# Fitting an antibody Fv to ribosomal protein bS6

The binder covers the face of a β-sheet and an adjoining loop on small ribosomal subunit protein bS6 from Chloroflexota. This surface mixes exposed aliphatic and aromatic side chains with several arginines.

Target: MRNYELTVILTPTIAEEDIPQAMQKLQELVTKNGGTITDTQHWGRRRLSYPIEHHTEGNYVTMKLGLEPEKARDLETSLNIAEEYLRYLLLKVSD

Starting design: VH: QVQLVQSGAEVKKPGSSVKVSCKASGYTYKGIIFNWVRQAPGQGLEWMGRVHLAYGATDYAEKFKKRVTITADKSTSTAYMELSSLRSEDTAVYYCARQPDLLFYSDYWGQGTLVTVSS VL: EIVLTQSPDFQSVTPKEKVTITCSANSAVFDVYWYQQKPDQSPKLWVHGDGSLASGVPSRFSGSGSGTDFTLTINSLEAEDAATYYCHHGEGSTITFGGGTKVEIK

In silico complex, binder last:
């Protein structure tokens, strides 16, 4: 079990009133893939450093989680398949 | 662990160009943005521009846009910053700094490259 | 076109005293990041936009603020804290640093 930080950019096509449900689905996806979530934050709409699929902004959700390293690929595969996530970044955290 | 190693100090004449390199090693994920930041003697930090290692996307500070070219070679994990039409005011230490993809800070910095522009 | 204005430019502070550095943006930003730089060294990430401290940063440092006004605080200055501190906006295409605040031990 290692500490990770997960950043997910929700596609800007998701309406503001639907963000809580989208965050719930993301939490369930992480838990389903063996993650233990210790913190989740919605940073809100942030400007991207470069356009992604022609979007210049996206809704940022960040999570702190515990995950077995061998499960990280499964989590990333599940994130890649879902249409709700424009991009993600999974970082292993030092102690 | 991430390490950024820059090319050595250079002395240049006014009107010439300089190309500084920055090689990254030890990173644990594929998304790296290289930022270039300079610091004139006794002055503050000045952002010049950045490049995404994998995609080649660039962004330049307006002040430098006409004179700077920033490139990356993903096969060697190396970024380059070329500044043309050098003037004495371009005398500075030039830093590269790594920004994790999607995030908004630079967590590892190169050692800096002193570029001196004199007659 | 974000401009970050730091204040003061310079502080000479007695050991164990509180240091306050301000960073004001010309328009609202989500957050700023703080960097420490000692003479002849590269800058180091010091305080994150959410106020959390970078690895190895002593707990006497804290960051706060929102909108246009941000603060870096050292609650009890130590000799090794003498350095120049920069605030930074790194979001989108409007990337900039504040002018810096040099902190010295009196």
């Amino acid at each position: 079990m290692r500490n990770y930080e997960l950043t997910v950019i929700l596609t800007p096509t998701i309406a503001e009133e639907d963000i809580p449900q989208a965050m719930q689905k993301l939490q369930e996806l992480v838990t389903k893939n063996g993650g233990t979530i210790t913190d989740t934050q919605h940073w809100g709409r942030r400007r991207l450093s470069y356009p992604i699929e022609h979007h210049t902004e996206g809704n940022y959700v960040t999570m702190k989680l515990g995950l077995e390293p061998e499960k990280a690929r499964d989590l990333e595969t599940s994130l890649n398949i879902a249409e709700e996530y424009l991009r993600y970044l999974l970082l292993k955290v030092s102690d | 662990q991430v390490q950024l190693v820059q090319s050595g100090a250079e002395v240049k004449k006014p009107g010439s160009s300089v190309k500084v390199s920055c090689k990254a090693s030890g990173y644990t994920y594929k998304g790296i943005i290289f930022n270039w930041v300079r610091q004139a003697p006794g002055q503050g930090l000045e952002w010049m521009g950045r490049v995404h290692l994998a995609y080649g996307a660039t962004d330049y500070a307006e002040k430098f846009k006409k004179r700077v070219t920033i490139t990356a070679d993903k096969s060697t994990s190396t970024a380059y910053m070329e500044l043309s039409s050098l003037r004495s005011e371009d005398t500075a230490v030039y830093y590269c700094a790594r920004q994790p993809d999607l995030l908004f800070y630079s967590d590892y910095w190169g050692q800096g490259t002193l570029v001196t522009v004199s007659s | 076109e974000i401009v970050l204005t730091q204040s003061p430019d310079f502080q000479s502070v007695t050991p164990k005293e509180k240091v306050t550095i301000t960073c004001s943006a010309n328009s609202a930003v989500f957050d700023v990041y703080w960097y420490q730089q000692k003479p002849d060294q590269s800058p180091k990430l010091w305080v994150h936009g959410d106020g959390s401290l970078a690895s190895g940063v002593p707990s006497r440092f804290s960051g706060s603020g929102s909108g246009t006004d941000f603060t870096l605080t050292i609650n009890s200055l130590e000799a090794e804290d003498a350095a120049t501190y920069y605030c930074h906006h790194g979001e989108g295409s409007t990337i900039t640093f504040g002018g810096g605040t040099k902190v010295e031990i009196k």

Every structure and outcome here is computed, and none has been checked by experiment. Binder residues carry VH or VL and are numbered sequentially along each chain; residues without a prefix belong to the target.

In the starting model, CDR-H3 lays VH L102 and VH L103 on the sheet, with VH F104 against R46 and Y60. Other heavy-chain residues surround S49 and Y50, while the light chain meets W43, R46 and R47. This design is the first lead.

## Round 1: VH Y29→W + VH L102→K + VH F104→H

Predicted affinity decreases sharply. No reliable pose emerges, so the new contacts are unknown. In CDR-H1, VH Y29 normally rests on L91, while VH L102 nestles among I9, R87, Y88 and L89. Lysine probably suits that greasy, arginine-flanked patch poorly, although any of the three substitutions could be responsible.

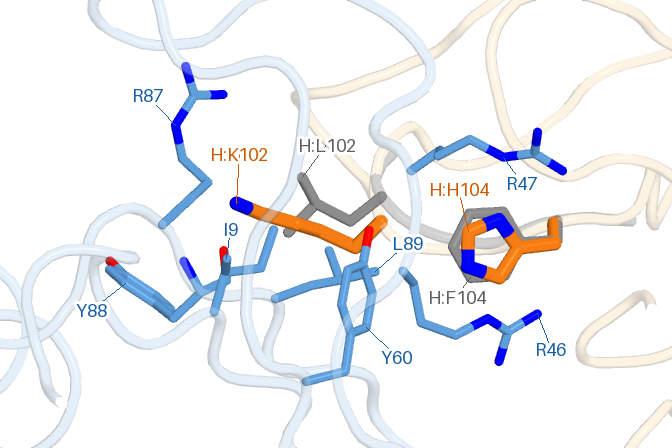
VH L102→K and VH F104→H laid onto the lead's pose near I9, R46, Y60 and L89, with old side chains gray, new ones orange and target residues blue. Each close-up shows one of several predicted models, with close polar atoms joined by dashes; the text counts only contacts that most of the models share.

## Round 2: VL E91→S + VL G92→S

This CDR-L3 pair is expected to hurt. VL E91 gives up its salt bridge to R46 and its hydrogen bond to the R47 backbone, and VL 92 loses its own backbone bond to R47. Both serines merely graze the target, and the pose shifts. Removing an acid beside two arginines is a plausible cause.

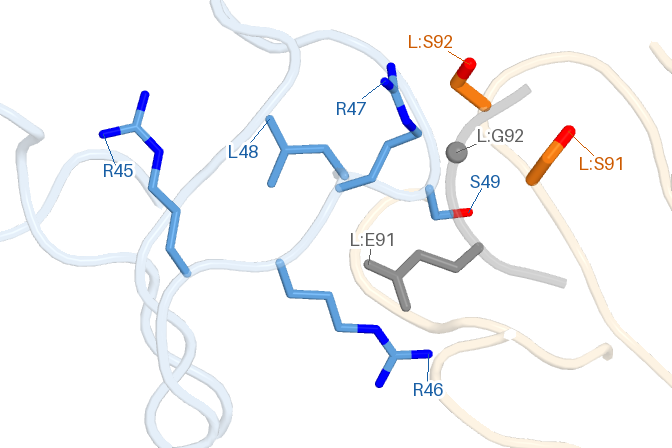
VL E91→S and VL G92→S beside R46, R47 and S49.

## Round 3: VH Q99→G + VL F30→L

The calculation disfavors these substitutions. Glycine in CDR-H3 cannot keep the hydrogen bond from VH Q99 to S49. In CDR-L1, leucine still reaches R46 but loses the phenylalanine's contact with W43. The binder resettles, apparently with less to hold it in either place.

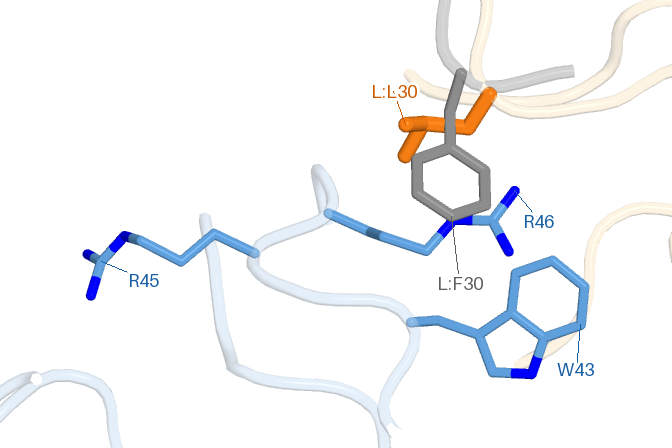
VL F30→L near W43 and R46.

## Round 4: VH H52→L + VH L102→F + VL D31→K

The result is a predicted loss. VH L52 still touches Y50 from CDR-H2, and VH F102 keeps the leucine's contacts while adding T7. VL K31, however, trades a salt bridge with R46 for packing on W43, and in the shifted pose VH R50 lets go of S49. I suspect the charge reversal, though it is not tested alone.

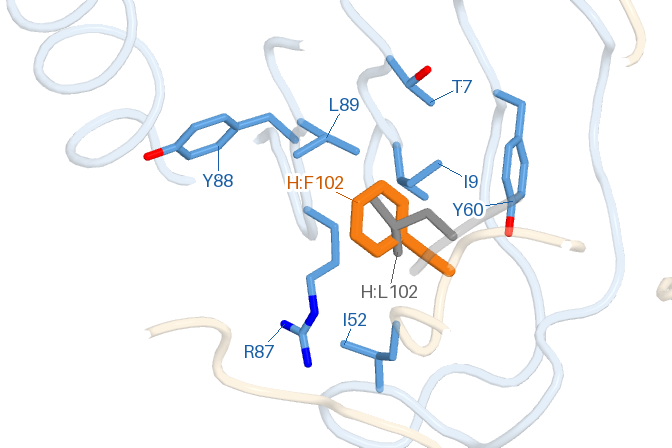
VH L102→F among T7, I9, R87, Y88 and L89.

## Round 5: VH Y29→K + VH F104→T

This pair is predicted to be very harmful, and the model finds no convincing placement. Two rings disappear together, one from L91 and one from R46 and Y60. A flexible lysine and a short threonine presumably cannot supply the same broad packing.

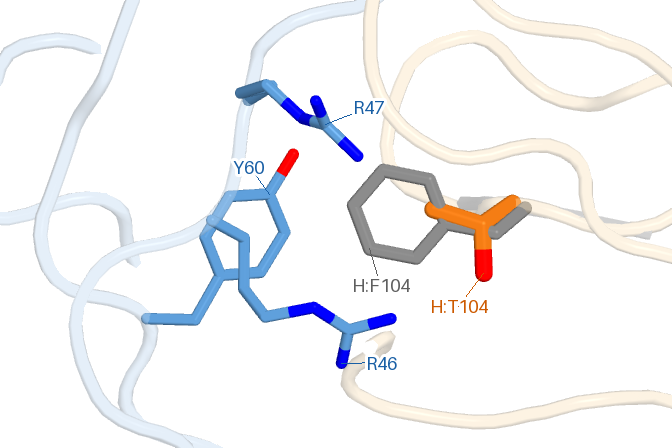
VH F104→T laid onto the lead's pose near R46, R47 and Y60.

## Round 6: VH Y29→R + VH L103→F + VH F104→Y

Predicted affinity falls steeply, again without a trustworthy pose. Arginine puts charge where a ring met L91, phenylalanine adds bulk over T7 and L89, and tyrosine adds a hydroxyl near Y60. Without modelled contacts, their effects cannot be separated.

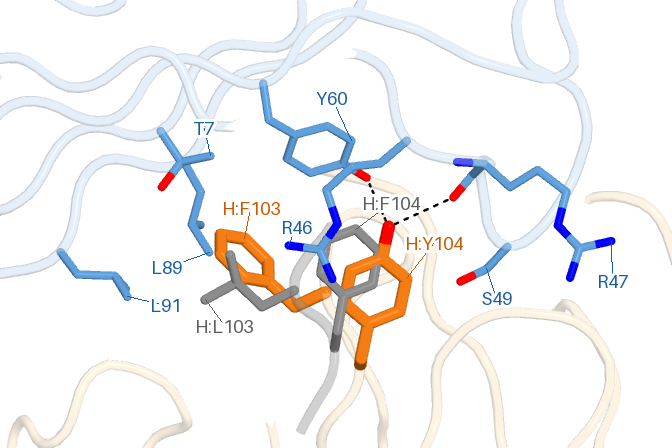
VH L103→F and VH F104→Y near T7, R46, Y60 and L89.

## Round 7: VH F104→Y + VL F30→Y

The two tyrosines bring a predicted gain and become the current lead. VH Y104 keeps its packing on R46 and Y60 and adds hydrogen bonds to Y60 and the R47 backbone. VL Y30 likewise keeps its packing and bonds to the W43 backbone, although VL G92 loses its bond to R47.

The hydroxyls seem to find polar partners without sacrificing ring contacts. This also suggests that VH Y104 alone does not explain round 6.

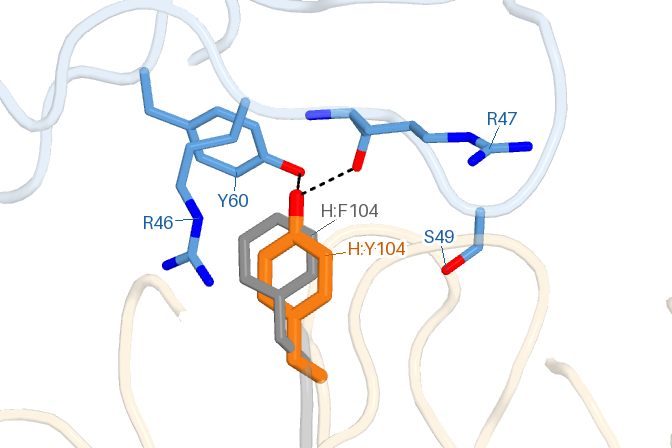
VH F104→Y beside R46, R47 and Y60.

## Round 8: VH L102→F + VL D50→F + VL S55→I

These three are disfavored by the calculation. VH F102 adds L89, while in CDR-L2, VL F50 newly reaches W43 and T62 and VL I55 leaves the edge of S94 and D95 for K92. But the pose moves, breaking the salt bridge from VL D31 to R46 and the packing of VH Y104 on that arginine. The extra hydrophobic contact apparently fails to compensate.

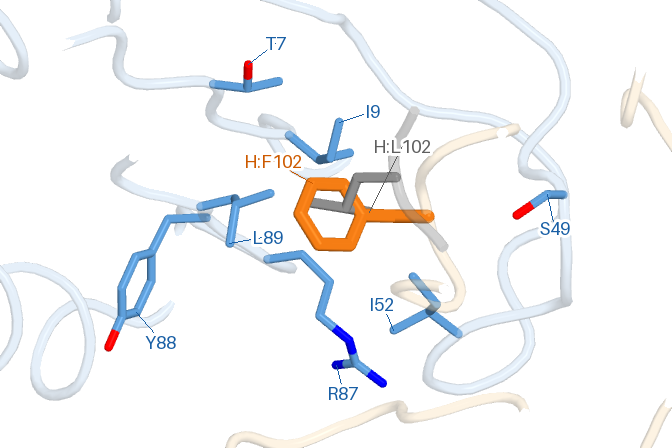
VH L102→F near I9, R87, Y88 and L89.

## Round 9: VH G31→Y + VL Y30→F + VL G92→Y

Predicted affinity increases, and all three carry forward. In CDR-H1, VH Y31 packs on R87 where glycine made no lasting contact. VL Y92, replacing a glycine that only brushed R47, lies against P51 and T56 and hydrogen-bonds through its backbone to R47 and L48.

The restored VL F30 touches only R46 here. The newly covered surface probably outweighs the lost hold on W43.

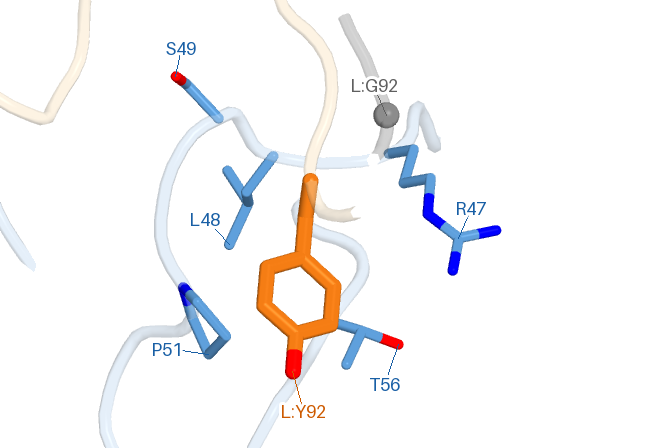
VL G92→Y alongside R47, L48, P51 and T56.

## Round 10: VH I33→V + VL Y92→L

A large predicted loss follows. In CDR-H1, valine scarcely reaches Y50, which isoleucine packed against. VL L92 keeps P51, T56 and the L48 bond and adds Y50, but loses the R47 bond. VH Y29 also drops a hydrogen bond it has formed with R87. These modest changes do not readily explain so large an effect.

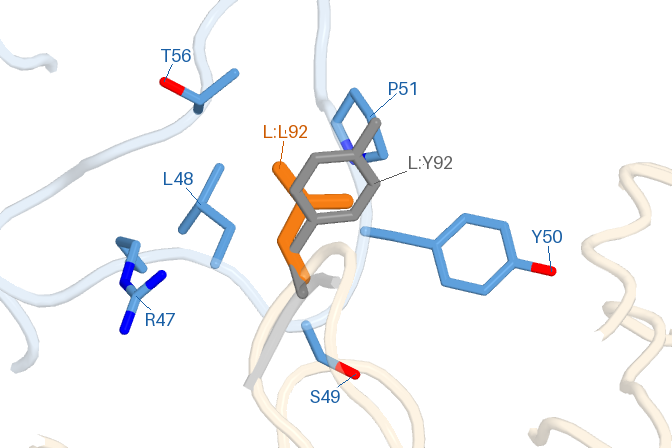
VL Y92→L near R47, L48, Y50, P51 and T56.

## Round 11: VH P100→E + VH L103→F + VL F30→L

The combination is predicted to be harmful. Local packing survives: VH E100 stays on L89, VH F103 adds T7 to L89, and VL L30 stays on R46. Elsewhere, VL E91 loses its salt bridge to R46 and VH Y29 its bond to R87. Replacing proline may loosen CDR-H3, and it sets a charge against a leucine.

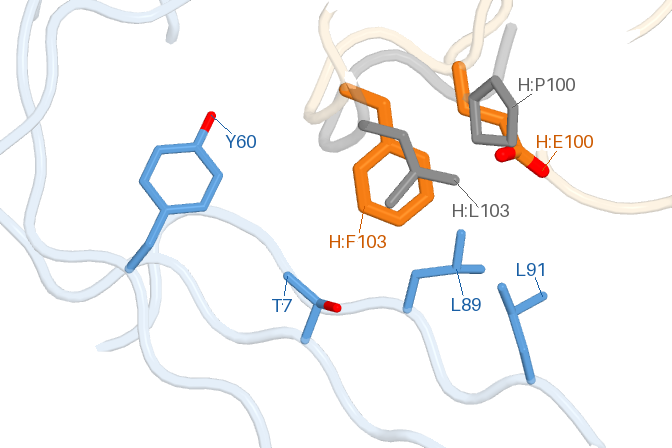
VH P100→E and VH L103→F near T7 and L89.

## Round 12: VH Y29→F + VL G90→S + VL Y92→G

This set is expected to help and becomes the current lead. VH F29 keeps the tyrosine's packing on L89 without its bond to R87. In CDR-L3, VL S90 loses the glycine's backbone bond to S49, and VL G92 surrenders the packing and backbone bonds gained in round 9.

VH A57 takes up contact with Y50 as VH I33 leaves it. The contacts mostly diminish, so they do not explain the improvement.

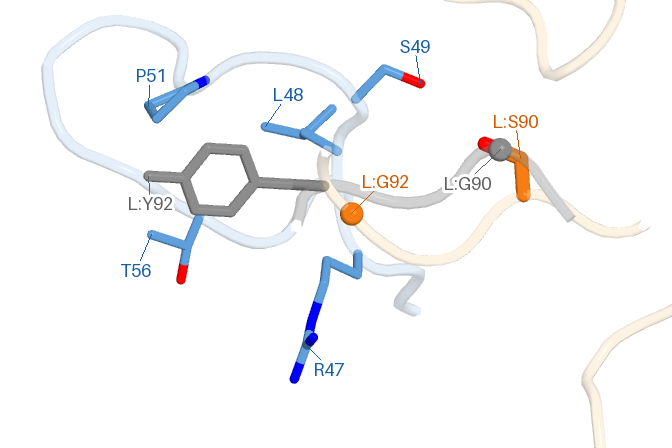
VL G90→S and VL Y92→G near R47, L48, S49 and P51.

## Round 13: VH Y31→F + VH Y104→F + VL F30→N

Predicted affinity decreases. VH F31 still packs on R87, but VH F104 cannot hydrogen-bond to Y60 or R47, and VL N30 loses the W43 contact present in the current lead. VH Q99 also releases S49. The result fits a useful hydroxyl at VH 104, without isolating it.

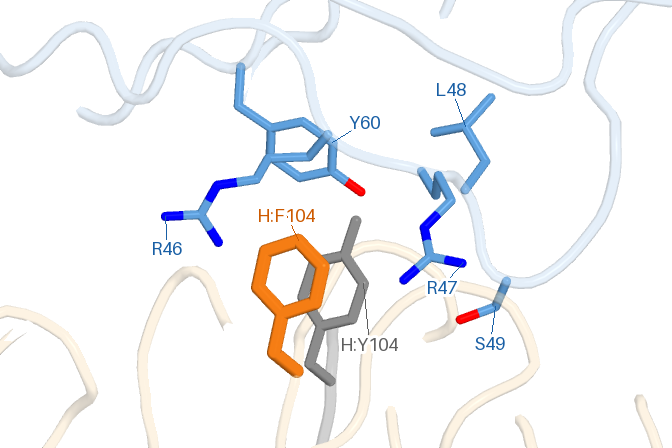
VH Y104→F beside R46, R47 and Y60.

## Round 14: VH Y104→E + VL F30→H + VL S55→H

These substitutions are expected to hurt. VH E104 forms a salt bridge with R46 but abandons Y60 and the R47 backbone. VL H30 loses W43, and VL H55 keeps the serine's bond to the S94 backbone while exchanging its D95 bond for packing. Charge pairing seems an inadequate replacement for the tyrosine's several roles.

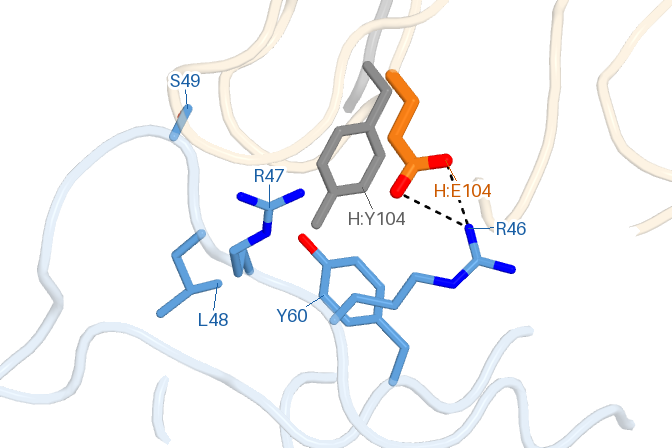
VH Y104→E near R46, R47 and Y60.

## Round 15: VH R50→F + VH Y104→D + VL D31→E

The calculation strongly disfavors this trio. In CDR-H2, VH F50 loses the arginine's hydrogen bond to the S49 backbone. VH D104 pairs with R46 but loses the tyrosine's packing and hydrogen bonds, while VL E31, though still acidic, no longer holds R46. Several anchors go at once, including the bonds from VH Q99 to S49 and from VH L102 to Y60, which may explain the size of the drop.

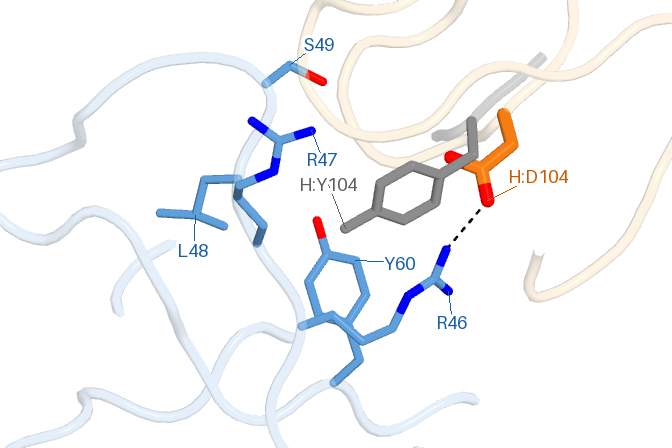
VH Y104→D near R46, R47 and Y60.

## What the target wants from a binder

The best design is that of round 12, with a confidently modelled interface and much higher predicted affinity than the start. Its net substitutions are VH Y29→F + VH G31→Y + VH F104→Y + VL G90→S.

Final design: VH: QVQLVQSGAEVKKPGSSVKVSCKASGYTFKYIIFNWVRQAPGQGLEWMGRVHLAYGATDYAEKFKKRVTITADKSTSTAYMELSSLRSEDTAVYYCARQPDLLYYSDYWGQGTLVTVSS VL: EIVLTQSPDFQSVTPKEKVTITCSANSAVFDVYWYQQKPDQSPKLWVHGDGSLASGVPSRFSGSGSGTDFTLTINSLEAEDAATYYCHHSEGSTITFGGGTKVEIK

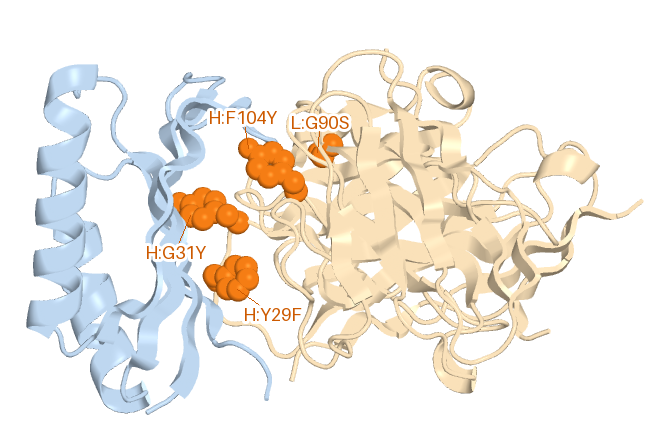
The whole final complex, with the target pale blue, the binder pale orange and side chains that differ from the start as orange spheres.

Because substitutions always come in groups, preferences at single positions remain inferences. On the sheet, the predictions favor nonpolar cover: VH L102 over T7, I9 and Y88, with VH F29, VH P100 and VH L103 on L89. R87 takes a ring from VH Y31 and a salt bridge from VH D101.

Around R46, they favor tyrosine at VH 104, which both packs and hydrogen-bonds, and phenylalanine or tyrosine at VL 30, within reach of W43. The acids VL D31 and VL E91 pair with R46 and R47 respectively. S49 takes hydrogen bonds from VH R50 and VH Q99, while VH H52, VH Y55 and VH A57 pack around Y50.

The calculations argue against positive charge at VH 29, VH 102 or VL 31, against larger rings in place of the CDR-H3 leucines, and against small or acidic residues at VH 104. Added contact is a poor guide here when it comes at the expense of the hold on R46 or S49.